User: The target is a VRR-NUC domain-containing protein.

Target sequence: MTKSESDIQSLILIYVTSLPESFAFRMNTGVSNNDGRFTRYGIPGQPDIFMIYRGRFIGVEVKTKTGRQSEKQKQWQRNCERAGGIYILARSVDDVRDRLMSEGLL

Starting antibody Fv, with heavy (H:) and light (L:) chains each numbered sequentially: VH: EVQLVQSGAEVKKPGASVKVSCEASGYTFTDYVMNWVRQATGQGPEWMGWMDPDRGISGYAQKFQGRVTLTGDTSISTAYMELSSLRSEDTAVYYCARLRYRDEDGQVFHFELWGRGTLVTVSS VL: DIVMTQSPSILSASVGDRVTITCRASQTVNDELAWYQQKPAEAPKLLIYKASTLHSGVPSRFSGSGSGTEFTLTISSLQPDDFGIYYCQQYDQQPWNFGQGTKVEIK

Backbone model:
């Protein structure tokens, strides 16, 4: 019954994309290999899911029960919140729903 | 054997409600999200919504919001679709379908396991 | 809602023919597209997901291509078992809509 981090990400994505007029998508960092040339994508520390909902930018970082943010993730969070965005550290769909309610968006 | 076993055909009057069941076997019911899809004769399938039995939450296509309720009973590994205020246009075969949501190759939300369908006929 | 439009609605073909079915989305769905086959009185069966990935157990004569708004299902050499109705489905945004279908029938 233990769900992986990627399982939790997928379930959160199903939930947030079901909200009326939400715009949400998964954004992963990655490395591509073109004939031995490696290219990195994304911004270090960026959250797993980006969402715009009712005029608000919301970043959702997904962790398992015991997972912790890296220092790059903490810095990204600080930058996001300084700019007026919402950053959610989520271990389940419940964390996302609860935060949306506390922000008055549900 | 991994399978979804649906309840039998229903005949209903306009204005009534119907509740279709879908019993999961051969896999852990709470590990997957159940979906419901209906199909009227000669028409394409129409997605109705999803139900996550682990968290007890559901989401609905806007068209069905307010008339459909998707629930689950984890003690008997069974999902339910209830549709109220029935009209003749609701005559269709109703399928449950198990959602695959793995992210090995990115976002994957498709249905590889389906019930055989339940015909609901709404006639006066 | 994203509207999925298939063409043609009906396709008459003979065993051995190369068959091509097109699916158009009203807005980009990236590669979040699946193809299903449905035979009379049966539930749909998954053929292809993520636009081009063949589902386990599906014959290699089936292939998918496309991204964004235009997608194609190809059957390289039609077999008797391939007659039926084919549906595309996008799963990029809810509601996860299906196309109206393409019936492949004996010429």
């Amino acid at each position: 019954m233990t769900k992986s981090e990627s399982d939790i990400q997928s379930l959160i994505l199903i939930y947030v994309t079901s909200l009326p007029e939400s715009f949400a998508f998964r954004m992963n960092t990655g490395v591509s290999n073109n004939d031995g040339r490696f290219t990195r994508y994304g911004i270090p520390g960026q959250p797993d899911i980006f969402m715009i909902y009712r005029g608000r930018f919301i970043g959702v970082e997904v962790k398992t029960k015991t997972g912790r943010q890296s220092e790059k993730q903490k810095q990204w969070q600080r930058n996001c919140e300084r700019a007026g965005g919402i950053y959610i550290l989520a271990r389940s769909v419940d964390d996302v729903r609860d935060r949306l309610m506390s922000e008055g968006l549900l | 054997e991994v399978q979804l076993v649906q309840s039998g055909a229903e005949v209903k009057k306009p204005g009534a409600s119907v509740k279709v069941s879908c019993e999961a076997s051969g896999y852990t019911f709470t590990d997957y999200v159940m979906n419901w899809v209906r199909q009227a004769t000669g028409q394409g399938p129409e997605w109705m919504g999803w139900m996550d039995p682990d968290r007890g939450i559901s989401g609905y296509a806007q068209k069905f919001q307010g008339r459909v309720t998707l629930t689950g009973d984890t003690s008997i590994s069974t999902a339910y679709m209830e549709l109220s205020s029935l009209r003749s246009e609701d005559t269709a075969v109703y399928y449950c379908a198990r959602l695959r949501y793995r992210d090995e190759d990115g976002q994957v939300f498709h249905f590889e396991l389906w019930g055989r369908g339940t015909l609901v006929t709404v006639s006066s | 809602d994203i509207v999925m439009t298939q063409s043609p609605s009906i396709l008459s073909a003979s065993v051995g023919d190369r068959v091509t079915i097109t699916c158009r989305a009203s807005q980009t769905v990236n590669d979040e597209l699946a193809w299903y086959q449905q035979k009379p009185a049966e539930a749909p069966k998954l053929l292809i997901y993520k636009a081009s990935t063949l589902h386990s157990g599906v014959p290699s004569r089936f292939s998918g291509s496309g991204s964004g708004t235009e997608f194609t299902l190809t059957i390289s050499s039609l077999q008797p078992d391939d007659f039926g109705i084919y549906y595309c489905q996008q799963y990029d945004q809810q509601p996860w809509n299906f196309g109206q279908g393409t019936k492949v029938e004996i010429k």

Reply: All structures and binding effects here are computed, with none measured.

User: What does H:T30S/H:D31E/H:D54W do? H:T30 and H:D31 graze target K3 and M1 respectively, and H:D54 forms a salt bridge with K3.

Reply: Predicted affinity falls sharply from the start, and no reliable pose emerges. Tryptophan cannot pair with lysine's charge as aspartate does, which may explain the loss, though the other substitutions could contribute.

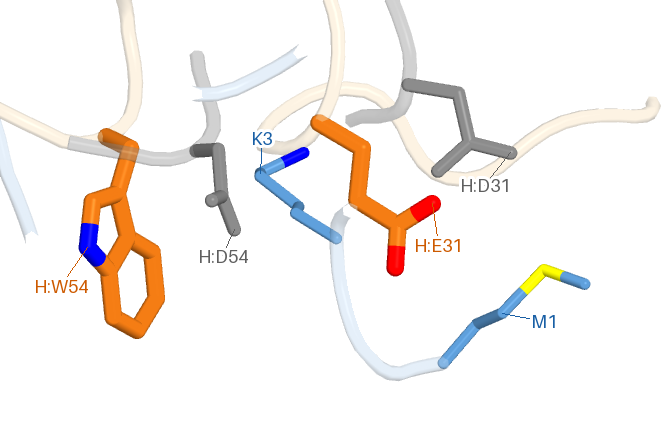
H:D54W and H:D31E beside target M1 and K3, with old side chains gray, new ones orange and target residues blue. Only one of the repeated predictions is pictured each time, with dashes for its possible hydrogen bonds; the text goes by what most predictions agree on, which may be fewer bonds.

User: What about H:R55N/H:Q107I/L:V29I? H:R55 forms a salt bridge with target D94, H:Q107 rests on target L13, and L:V29 has no lasting contact.

Reply: This is predicted to improve binding and becomes the running best. H:N55 only brushes target V93 and D94, while H:I107 packs on S10 and R26, and L:I29 still makes no steady contact. H:I57 also gains packing on target Y15 and R97, and H:R102 on D7. The added packing may outweigh the lost salt bridge.

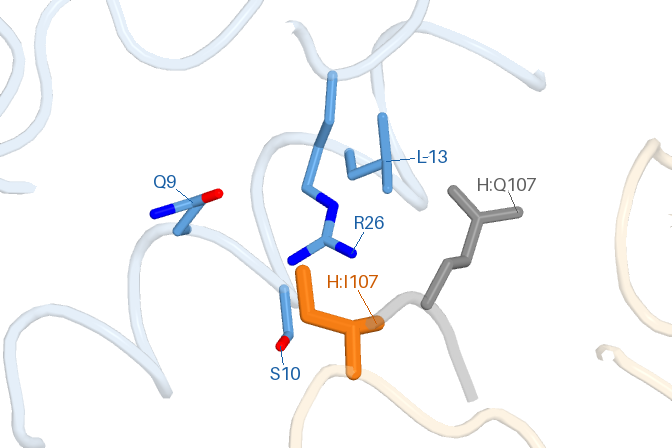
H:Q107I with target Q9, S10, L13 and R26.

User: On that background, how does H:I57W/H:Y101R/H:I107Q fare? H:I57 touches target Y15, V93 and R97; H:Y101 covers D7, S10 and L11; H:I107 meets S10 and R26.

Reply: It is predicted to impair binding severely, and its placement is uncertain. Three packing residues change together, so the cause is unresolved, but arginine may be a poor replacement for a ring lying against target L11.

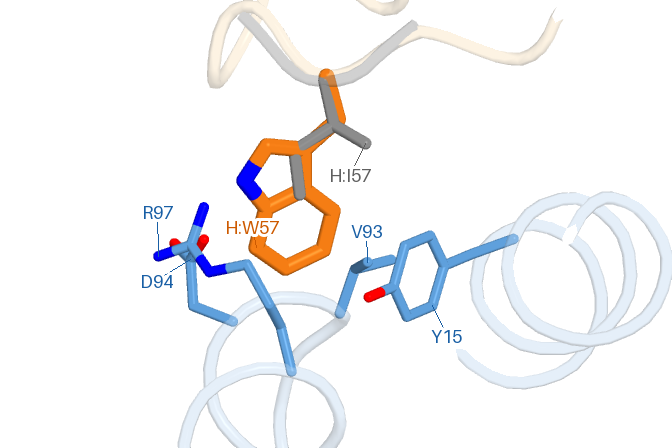
H:I57W laid onto the earlier design's pose, near target Y15, V93, D94 and R97.

User: And H:R102N/H:I107M/H:F109N? H:R102 pairs with target D7 while lying near the like-charged K3. H:I107 contacts S10 and R26, and H:F109 contacts S10, L13 and I14.

Reply: Predicted affinity drops steeply, with no dependable pose. The asparagines remove both a charge partner for target D7 and a hydrophobic ring against the helix, and either could matter.

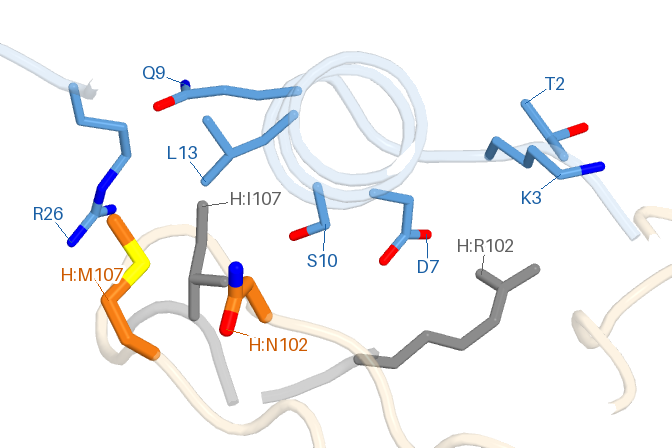
H:R102N and H:I107M laid onto the earlier pose, near target K3, D7, S10, L13 and R26.

User: What happens with H:I57W/H:Y101F? H:I57 sits on target Y15, V93 and R97, and H:Y101 on D7, S10 and L11.

Reply: There is a large fall in predicted affinity. Yet H:F101 keeps the same packing partners, and H:W57 retains target V93 and R97, leaving Y15 but hydrogen bonding to D94. These contacts do not explain so large a loss; the indole's bulk or the missing tyrosine hydroxyl might.

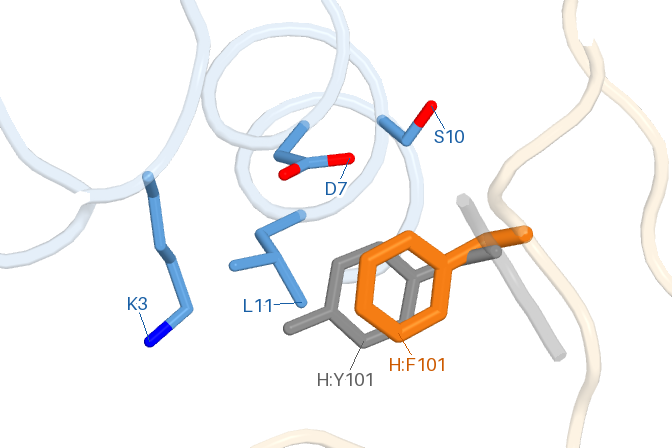
H:Y101F with target K3, D7, S10 and L11.

User: Consider H:D31Y/H:I57V/H:G59L. H:D31 packs on target M1, H:I57 on Y15, V93 and R97, and H:G59 skims S18.

Reply: The variant is predicted to impair binding greatly, and the modelled complex is unreliable. Valine has less reach than isoleucine, while leucine may crowd the spot where glycine approaches the target helix.

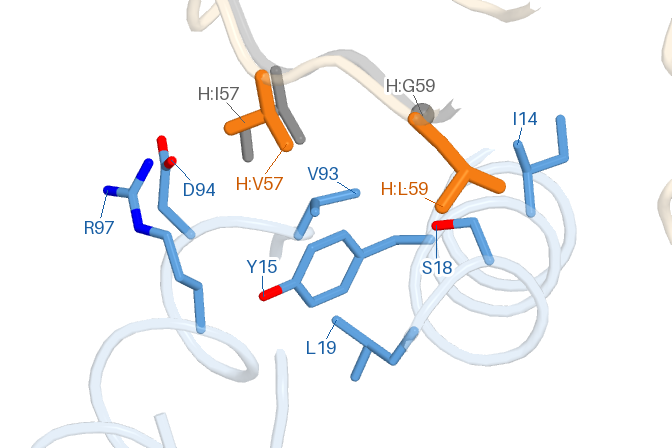
H:I57V and H:G59L laid onto the earlier pose, near target Y15, S18, V93 and R97.

User: How about H:Y101L/H:D103G? H:Y101 spans target D7, S10 and L11, whereas H:D103 has no steady partner.

Reply: Predicted affinity falls. H:L101 keeps only target L11, and H:G103 makes no lasting contact. Leucine probably covers less of the helix than the ring does, although glycine could also loosen CDR-H3.

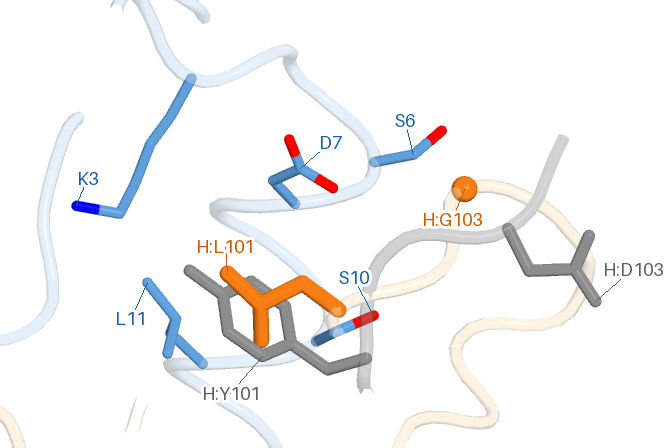
H:Y101L and H:D103G with target K3, S6, D7, S10 and L11.

User: What of H:I57V/H:R102Y/H:I107Q? H:I57 lies against target Y15, V93 and R97, H:R102 bridges to D7, and H:I107 touches S10 and R26.

Reply: Predicted affinity falls a long way, and the pose is in doubt. Tyrosine cannot keep the salt bridge, and the other substitutions reduce hydrophobic surface, so several losses may add up.

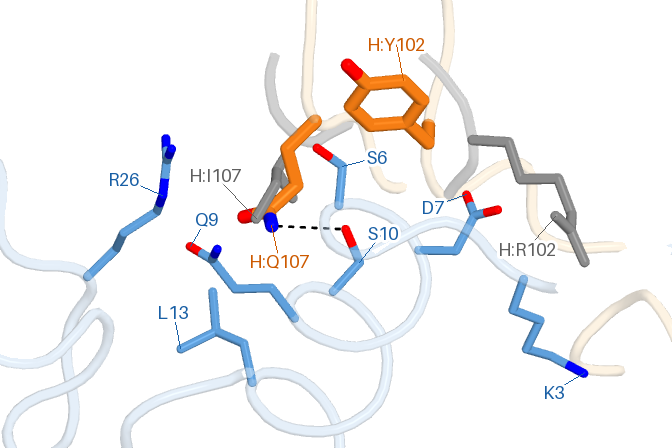
H:I107Q and H:R102Y near target K3, D7, S10, L13 and R26.

User: And H:D52F/H:N55Y/H:F109H? H:D52 grazes target L11, H:N55 brushes V93 and D94, and H:F109 packs on S10, L13 and I14.

Reply: Predicted affinity is about unchanged, so the running best stays. H:F52 packs on target L11, I14, Y15 and V93, and H:Y55 on S92, V93 and D94, but H:H109 retains only I14. Gains from the CDR-H2 rings may offset the loss in CDR-H3.

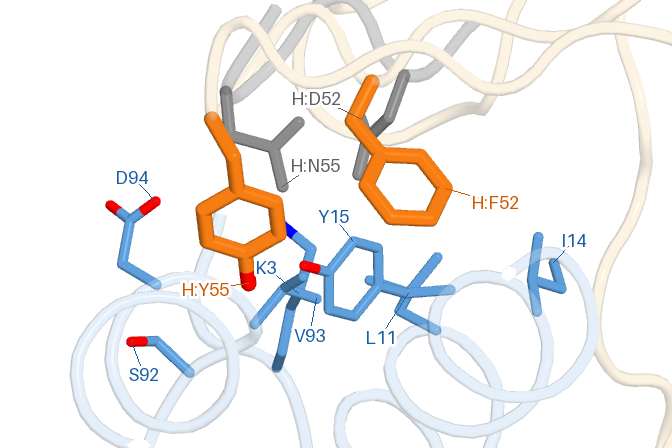
H:N55Y and H:D52F with target L11, I14, Y15, S92, V93 and D94.

User: What follows from H:Y101P/H:I107V? H:Y101 rests on target D7, S10 and L11, and H:I107 on S10 and R26.

Reply: The pair is predicted to impair binding badly, with no trustworthy pose. Both side chains shrink, and proline also restricts the backbone, which could distort CDR-H3.

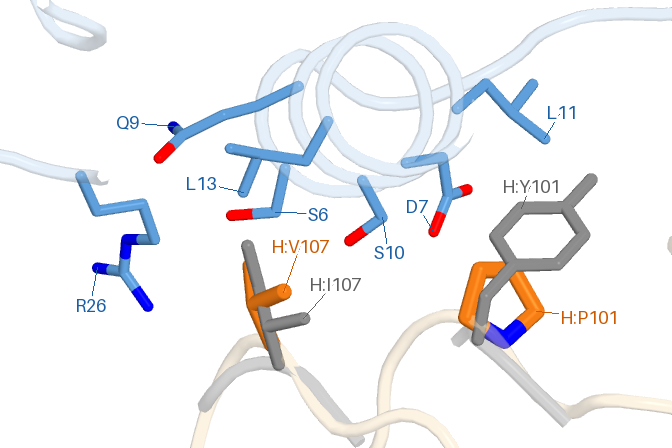
H:I107V and H:Y101P near target D7, S10, L11, L13 and R26.

User: What does H:I57Y/H:D103Y give? H:I57 contacts target Y15, V93 and R97, while H:D103 has no stable contact.

Reply: Predicted affinity rises, making this the running best. H:Y57 packs on target V93, D94 and R97 and hydrogen bonds to D94. H:Y103 lightly touches target S6 and S10, while H:I107 loses S10.

Tyrosine may suit position 57 by combining a packing surface with a donor for aspartate. But H:W57 makes that bond too, in a variant with much lower predicted affinity, so ring shape or the accompanying substitutions probably matter.

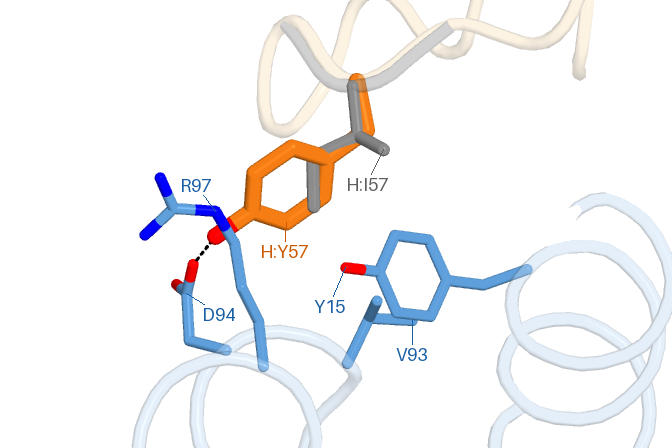
H:I57Y with target Y15, V93, D94 and R97.

User: From there, what about H:W50P/H:G59I/H:Y103I? H:W50 covers target I14, Y15 and S18; H:G59 skims S18, and H:Y103 skims S6 and S10.

Reply: Predicted affinity plunges, and no convincing pose is found. Proline cannot supply tryptophan's broad hydrophobic face, a plausible cause, and isoleucine may be too bulky at 59.

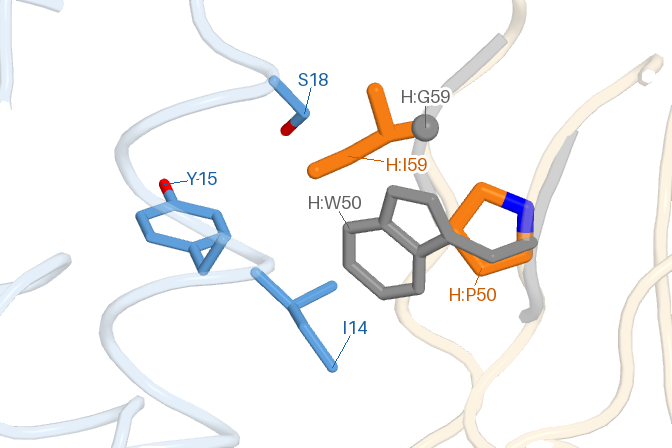
H:W50P and H:G59I laid onto the earlier pose, near target I14, Y15 and S18.

User: How does H:Y57D/H:Y103L/H:F109Y compare? H:Y57 packs on target V93, D94 and R97 and bonds to D94, H:Y103 grazes S6 and S10, and H:F109 meets S10 and I14.

Reply: It is predicted to impair binding heavily, leaving the pose unsettled. Aspartate at 57 gives up the ring and could repel target D94. The added hydroxyl at 109 cannot be judged separately.

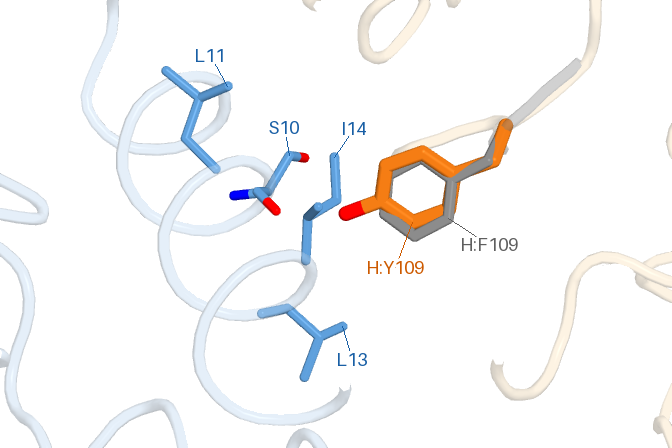
H:F109Y laid onto the earlier pose, near target S10, L11, L13 and I14.

User: And H:W50T/H:R102L/H:G106A? H:W50 packs on target I14, Y15 and S18. H:R102 touches M1 and pairs with D7, near K3, and H:G106 brushes R26.

Reply: The fall in predicted affinity is large, and the docking is unreliable. Threonine covers far less of the helix, and leucine cannot pair with target D7; both may contribute.

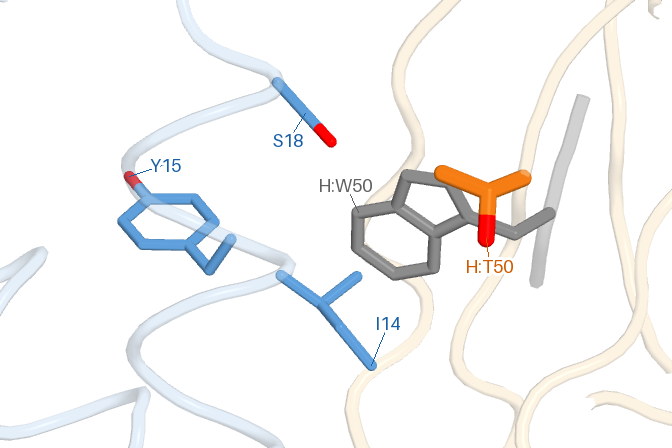
H:W50T near target I14, Y15 and S18.

User: What about H:L99V/H:Y101F/L:Q94N? H:L99 grazes target I14, and H:Y101 covers D7, S10 and L11. L:Q94 hydrogen bonds to T17 and the I14 backbone and packs on S18.

Reply: Though chemically conservative, these are predicted to impair binding markedly, with no firm pose. Asparagine may be too short to preserve glutamine's hydrogen bonds. H:Y101F is suspect too, since both variants containing it fare poorly.

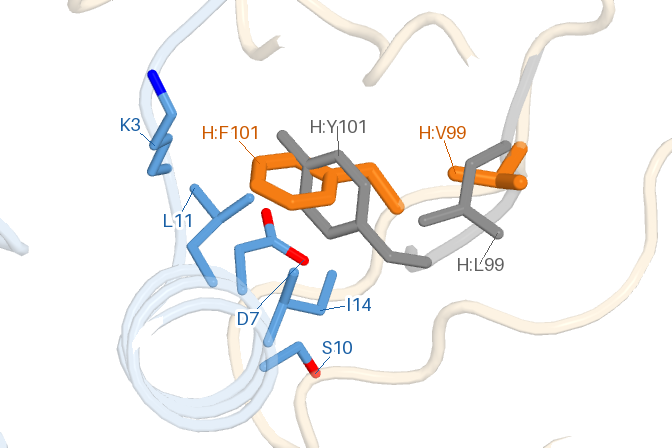
H:Y101F and H:L99V laid onto the earlier pose, near target D7, S10, L11 and I14.

User: What does H:E104S/H:H110S/H:E112D do? None of these CDR-H3 residues steadily contacts the target.

Reply: Predicted affinity rises, and this becomes the running best. The new residues make no steady contact either, so direct contacts do not explain it. An effect on the loop's shape or charge is possible.

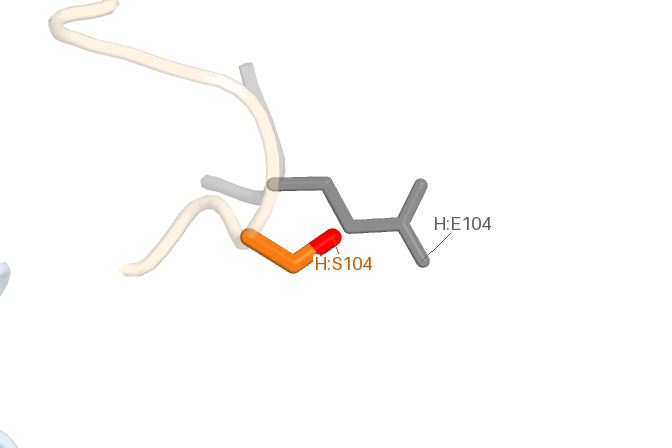
H:E104S, with no target residue close enough to be drawn.

User: On that design, how does H:N55E/H:Y57I/H:R102Y fare? H:N55 brushes target V93. H:Y57 packs on Y15, V93, D94 and R97 and bonds to D94. H:R102 pairs with D7 and bonds to the M1 backbone.

Reply: Predicted affinity falls sharply, without a credible pose. The hydrogen bond at 57 and the salt bridge at 102 are no longer possible, and glutamate at 55 may repel target D94.

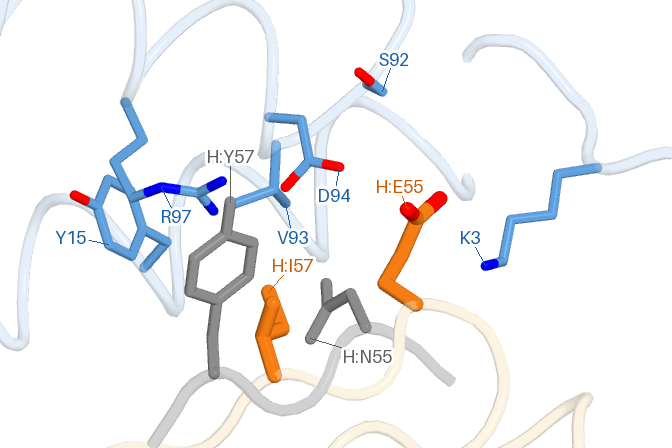
H:Y57I and H:N55E near target Y15, V93, D94 and R97.

User: And H:Y57V/H:R102N/H:I107Q? H:Y57 and H:R102 have those same partners, and H:I107 packs on target S10, L13 and R26.

Reply: This is predicted to impair binding greatly, and the pose is uncertain. It removes a ring, a positive charge and a hydrophobic side chain together, so their individual costs are unknown.

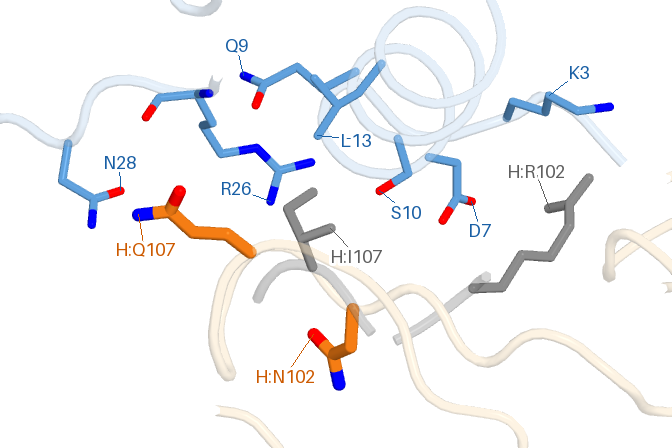
H:I107Q and H:R102N near target K3, D7, S10, L13 and R26.

User: Which design is best overall?

Reply: The one carrying H:R55N/H:I57Y/H:D103Y/H:E104S/H:Q107I/H:H110S/H:E112D/L:V29I. Its predicted affinity is far above the start's, and its interface is confidently modelled.

Its sequence is: VH: EVQLVQSGAEVKKPGASVKVSCEASGYTFTDYVMNWVRQATGQGPEWMGWMDPDNGYSGYAQKFQGRVTLTGDTSISTAYMELSSLRSEDTAVYYCARLRYRYSDGIVFSFDLWGRGTLVTVSS VL: DIVMTQSPSILSASVGDRVTITCRASQTINDELAWYQQKPAEAPKLLIYKASTLHSGVPSRFSGSGSGTEFTLTISSLQPDDFGIYYCQQYDQQPWNFGQGTKVEIK

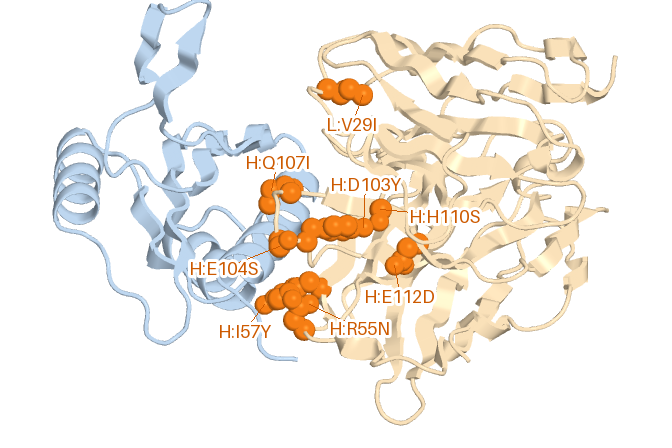
The final complex, target pale blue and binder pale orange, with side chains that differ from the start as orange spheres.

User: What does this target want from a binder?

Reply: The predictions favor aromatic packing along the target helix from D7 to S18: H:Y101 over D7, S10 and L11, H:F109 over S10 and I14, H:W50 over I14, Y15 and S18, and L:W96 against I14. Hydrophobic H:I107 extends this to target L13 and R26, while H:Y57 covers Y15, V93 and R97 and hydrogen bonds to D94.

Around that packing, they favor acidic H:D54 for target K3, basic H:R102 for D7, and the long amide of L:Q94 for T17 and the I14 backbone. The starting salt bridge from H:R55 appears dispensable.

They argue against shrinking the rings, replacing H:Y101 or H:R102, adding bulk at H:G59, or placing acids near target D94. Every variant changes several residues, so these preferences are inferences from combinations.